# A minibinder interface on Paenibacillus phosphoglycolate phosphatase

A glutamate near the end of a helix stood out at this site on phosphoglycolate phosphatase from Paenibacillus, meeting polar, hydrophobic and basic side chains of a 94-residue minibinder. All structures and changes in binding described here were predicted by computation, and none was measured.

Target sequence: MSTIVIREAELQDLQDLAKLFEELMEVPSNLEAMSRQLKRVTEDEHYFLAGACDGDKVIGTAMGIECCDLVGDCHPFLVVENVVVSPDYRGQGVGKMLMRRLEQFAEERGCSYIIFVSSGYREKAHQFYRALGYSSDNQGFKKKLRELG

Starting binder: MSKKEKLKRLYKEFLREFKKEAKKYVKRIAAEKSTRKMFRFAADVFSSFIEEFIEKNGDEDLADNPEFQKIAQDAQDEFIEEILKERRKQREKQ

Predicted starting complex, target first:
């Protein structure tokens, strides 16, 4: 294991990202579709796909999406999706580094808040996010429209 | 000198050397018009520096050490904070 570096994910990271998402969601990747979407994400200034890297290997990731808002002074907000850290690297602060980088991106873009819906192991995830200053006072609703894979 | 004392001296050297190297880049990175390019430039500077520092000190114990990992992670975050602070200053002058 080398020193962890946070950088934006790139096209060369496709395979590592696929492995991370497969571990998180337990579904196979569609690499052709994923390659097209990764290219779009890396070219769109509203997206920030953070990667935690051990050398050339991506061992964690989190995606931030800047969304326009029409309320008040029209400050944007950031939606966070797909926060995952390899099981082999958990407990080392990697998740915190990823979220801190997304918070820095949100600040640079002038976002007024960050929002996401946490699923899976809710208690541990809730403790993690509360330690980073996030509130769970709001309710999130999700309706499934198709299977993920 | 114990292994722990050697590592602590390396930690101080890392922080001192990185702050000196990072200072060369803060204003230039902060001037990037693209947010994406700004963050990429910052990551490249940090990545190149840490790779060279570990290679120069020639010790895999350093790279795998959890205490060093935390120091390096904090240094990367602080570098970004300095860039964002400088970026705000540059925008206020414009």

That glutamate, target E108, lay on a helix that also presented R100, R101 and Q104, beside a strand running from V5 to E8. The binder covered both with its helices 2 and 4. Each mutant was made from the best design so far, the incumbent, and compared with it.

## Helix 2 against the target helix

The replacement T35->K was predicted to destabilize the complex severely and was discarded. Binder T35 had rested against target F105, E108 and R109, hydrogen bonding to R109. The mutant could not be placed reliably, perhaps because a long, positive side chain fitted poorly beside that arginine.

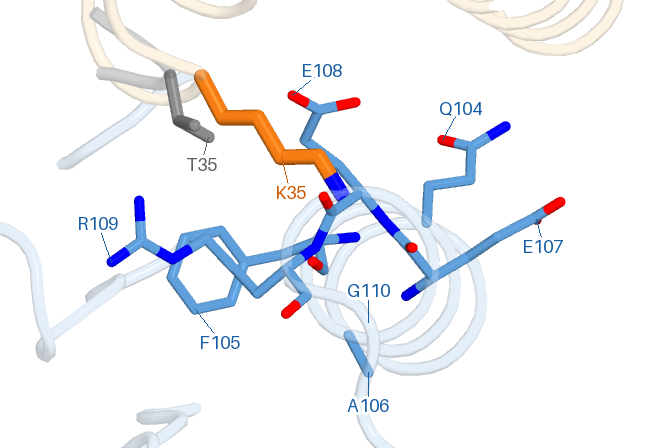
T35->K overlaid on the earlier pose near target F105, E108 and R109, with the old side chain gray, the new one orange and target residues blue. In every panel, a dashed line is a polar contact in that particular model; only those that persist from model to model count as bonds in the text.

With A43->D, the modelled interface improved, and this mutant became the incumbent. Like alanine, the aspartate lay against target R7, but it added a salt bridge to target R101, which lost its bridge to binder D77. A carboxylate between these arginines plausibly explained the gain, although hydrogen bonds elsewhere also shifted.

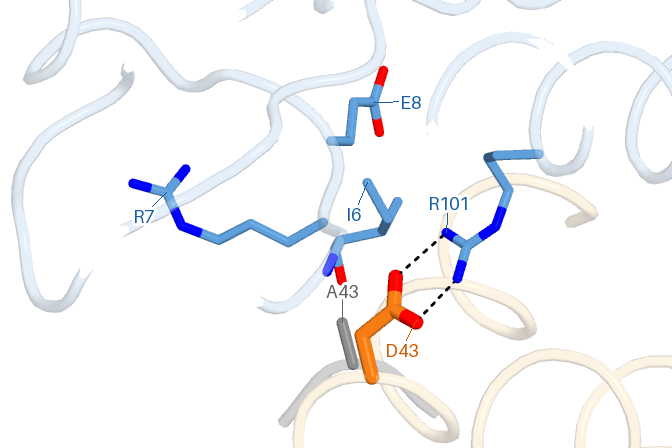
A43->D beside target R7, E8 and R101.

## Helix 3

L62->M scored about level with the incumbent in silico and was not kept. Neither side chain held a lasting contact with the target, and closer packing of binder F68 against target T3 brought no evident benefit.

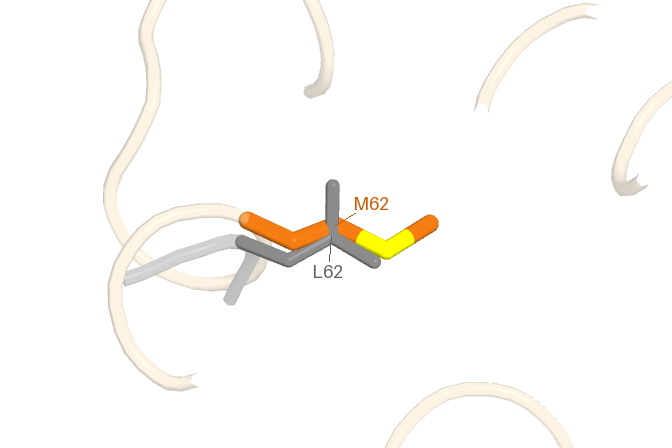
L62->M, with no target residue near enough to draw.

## Helices 2 and 4 across the site

Together, R36->L, F46->M and Q69->W were predicted to be highly damaging and were dropped. Binder R36 had formed a salt bridge with target E8 and hydrogen bonds to the target backbone at V41, T42, D44 and Y47. Binder F46 had touched target V5, while Q69 bonded to the backbone of target I4. No dependable arrangement emerged for the mutant. Leucine could not supply arginine's polar contacts, but its share of the loss was not isolated.

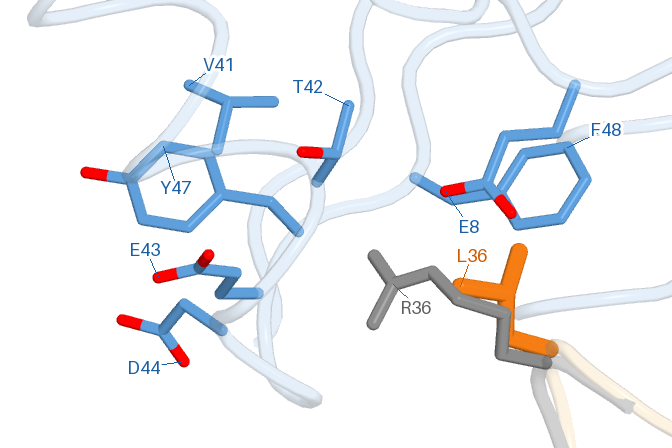
R36->L overlaid on the earlier pose among target E8, V41, T42, D44 and Y47.

The mutant carrying D43->H, E81->P and R91->Q greatly underperformed in silico, so the incumbent stood. The original residues had formed salt bridges to target R101, R100 and E108, respectively, whereas the mutant's placement was uncertain. Lost charge pairing or distortion of helix 4 by proline could each have contributed.

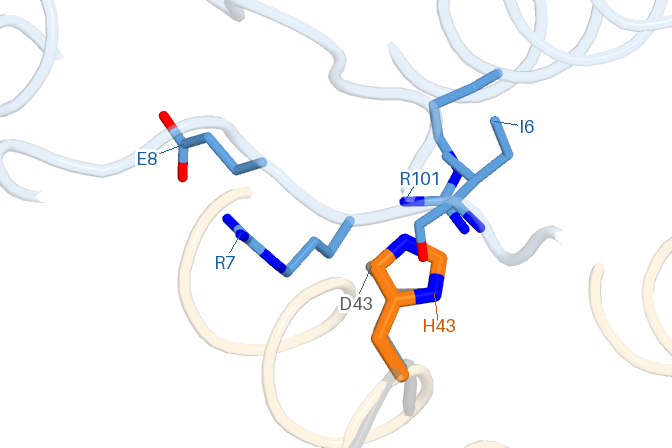
D43->H superimposed on the earlier pose near target R7 and R101.

After Q76->E, the modelled interface deteriorated sharply, and the replacement was rejected. Binder Q76 had nestled against target I6 and hydrogen bonded to its backbone; the mutant found no convincing binding position. Glutamate has nearly the same shape but lacks the amide hydrogen bond donor, suggesting that this strand needed a donor or disfavored a negative charge.

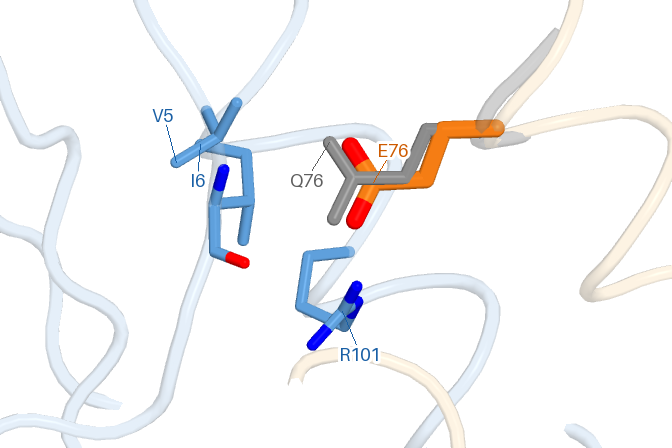
Q76->E overlaid on the earlier pose beside target V5, I6 and R101.

N57->K was predicted to be tolerated, with no clear gain, and was not adopted. This helix 2 position made no persistent target contact with either residue, which probably left the new charge with little to do.

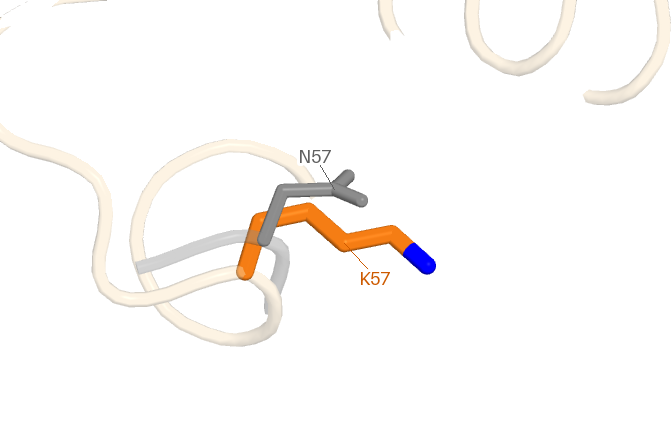
N57->K, with no target residue within drawing range.

Combining I50->V, F68->W and E81->L was predicted to destabilize the complex strongly, and none was retained. Binder I50 had packed against target T3, which F68 only grazed, and binder E81 had bonded to target R100 and Q104. Leucine would remove those bonds along with any repulsion from target E107. With the mutant's position unresolved, the cause could not be assigned to one replacement.

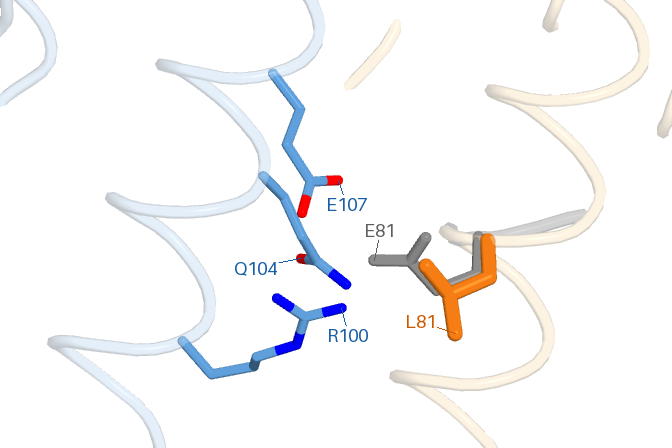
E81->L superimposed on the earlier pose near target R100, Q104 and E107.

D43->E scored far below the incumbent in the prediction, so aspartate stayed. Glutamate preserved the contact with target R7 and the bridge to R101, and added packing against R101 and a hydrogen bond to the E8 backbone. Elsewhere, binder F39 reached target E108, while binder L84 lost target Q104. These contacts did not explain so large a loss, though strain from the longer side chain was a possibility.

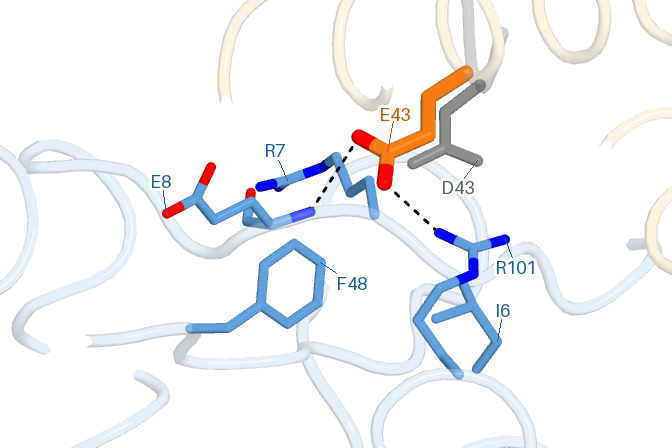
D43->E among target R7, E8, F48 and R101.

T35->S, R36->K and I80->V were jointly predicted to be advantageous, and all were carried forward. Binder S35 kept the hydrogen bonds to target E108 and R109 with less packing. Binder K36 reproduced arginine's bridge to target E8 and its backbone bonds, now leaning on target D44 and E45 instead of T42. Binder V80 still met target Q104, and binder S34 regained an earlier hydrogen bond to target E45. Smaller side chains of similar chemistry may have eased the fit, but none could be credited alone.

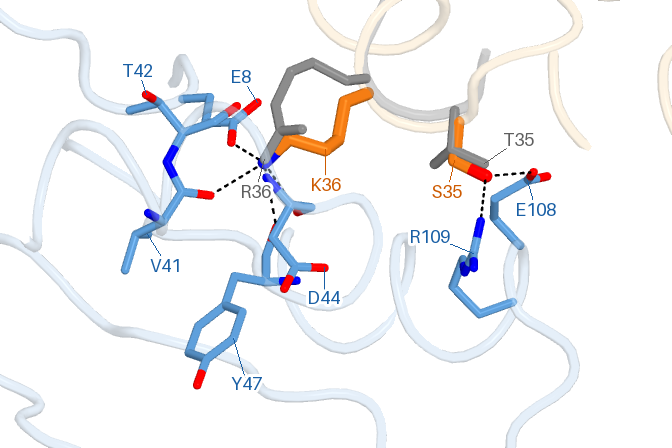
R36->K and T35->S with target E8, V41, T42, D44, Y47, E108 and R109.

## Helix 4 near target M97 and T3

The Q73->A mutant outperformed the incumbent in silico and took its place. Both side chains rested against target M97, and no other contact changed. Glutamine had made no hydrogen bond to the target, so a small nonpolar group may have suited the methionine better.

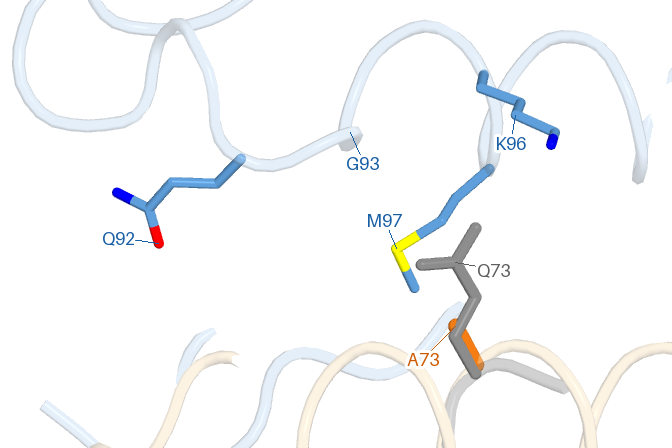
Q73->A beside target G93, K96 and M97.

A72->V left the modelled interface about as favorable as before and was set aside. Valine turned a glancing contact with target T3 into firmer packing, while binder R40 lost its salt bridge to target E8. The effects may have offset each other.

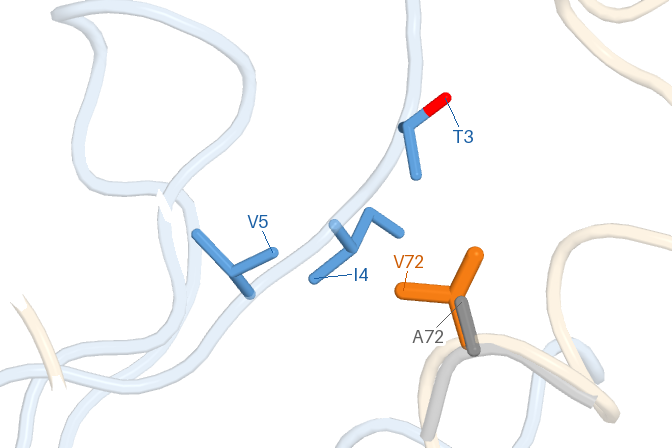
A72->V next to target T3, I4 and V5.

## Helix 2 and its preceding loop

S47->Y was predicted to be damaging, and serine was retained. Serine had only brushed target V5, whereas tyrosine packed against it, and binder D77 gained contact with target R100. The added contacts did not account for the decline, although the ring may have been too bulky here.

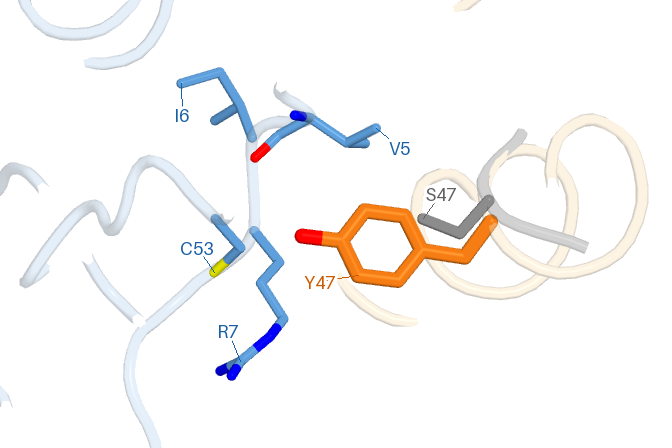
S47->Y near target V5, R7 and C53.

The loop replacement K33->P was predicted to be roughly neutral and was not taken up. Neither residue engaged the target consistently. The bridge from binder R40 to target E8 again disappeared without a clear penalty, suggesting that it contributed little.

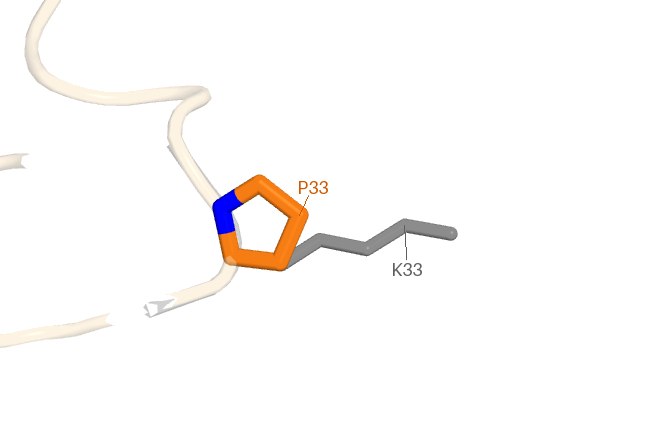
K33->P, with no target residue close enough to show.

I50->N underperformed in silico, leaving the incumbent unchanged. Asparagine kept isoleucine's contact with target T3 and added a hydrogen bond to it. That bond may not have repaid the cost of removing water from an amide.

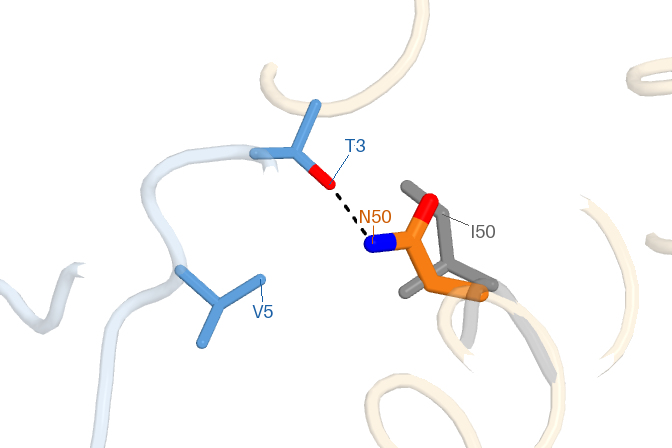
I50->N beside target T3 and V5.

## Helix 4 beside target K96 and R100

With A73->K, the modelled interface deteriorated drastically, so alanine remained. Alanine had sat against target M97, but the lysine mutant could not be positioned with confidence. Crowding, or repulsion from target K96 and R100, would be consistent with alanine faring best here, glutamine next and lysine worst.

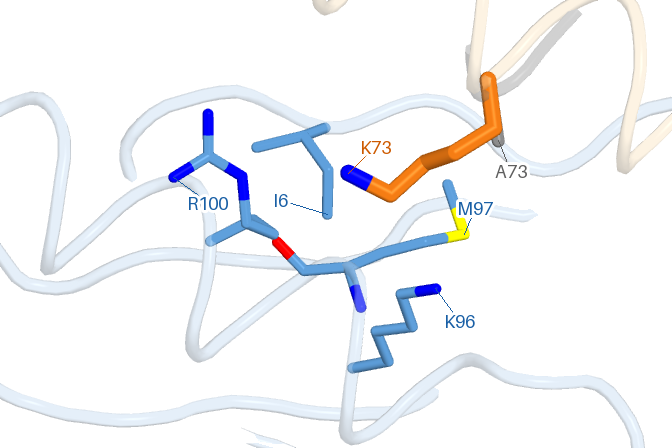
A73->K overlaid on the earlier pose near target K96, M97 and R100.

## The whole interface

The best design carried T35->S, R36->K, A43->D, Q73->A and I80->V. It scored far above the starting binder in silico, and its interface was predicted with confidence.

Final binder: MSKKEKLKRLYKEFLREFKKEAKKYVKRIAAEKSSKKMFRFADDVFSSFIEEFIEKNGDEDLADNPEFQKIAADAQDEFVEEILKERRKQREKQ

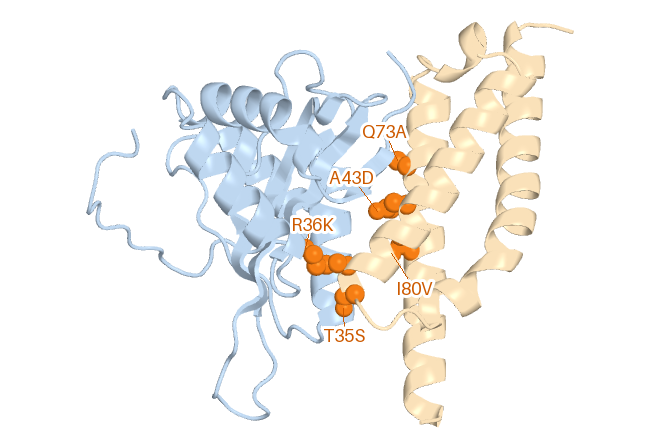
The final complex, with the target pale blue, the binder pale orange and side chains that differ from the start as orange spheres.

On binder helix 2, the predictions favored a small hydroxyl residue at 35 for target E108 and R109, a basic residue at 36 for target E8 and the nearby backbone, and specifically aspartate at 43 for target R101. Hydrophobic binder F39, F46 and I50 supplied packing, although F39, set against target F48 and F105, was never varied.

On helix 4, they favored alanine at 73 and a neutral amide at 76, which, like binder Q69, bonded to the target backbone. The best model also paired binder D77 and E81 with target R100, and binder R87, R88 and R91 with target E107 or E108, though these were not tested singly.

The predictions argued against lysine at binder positions 35 or 73, glutamate at 43 or 76, tyrosine at 47 and asparagine at 50. Extra contacts alone did not ensure better predicted binding, which appeared to depend more on matching side-chain length and charge to each patch of the target.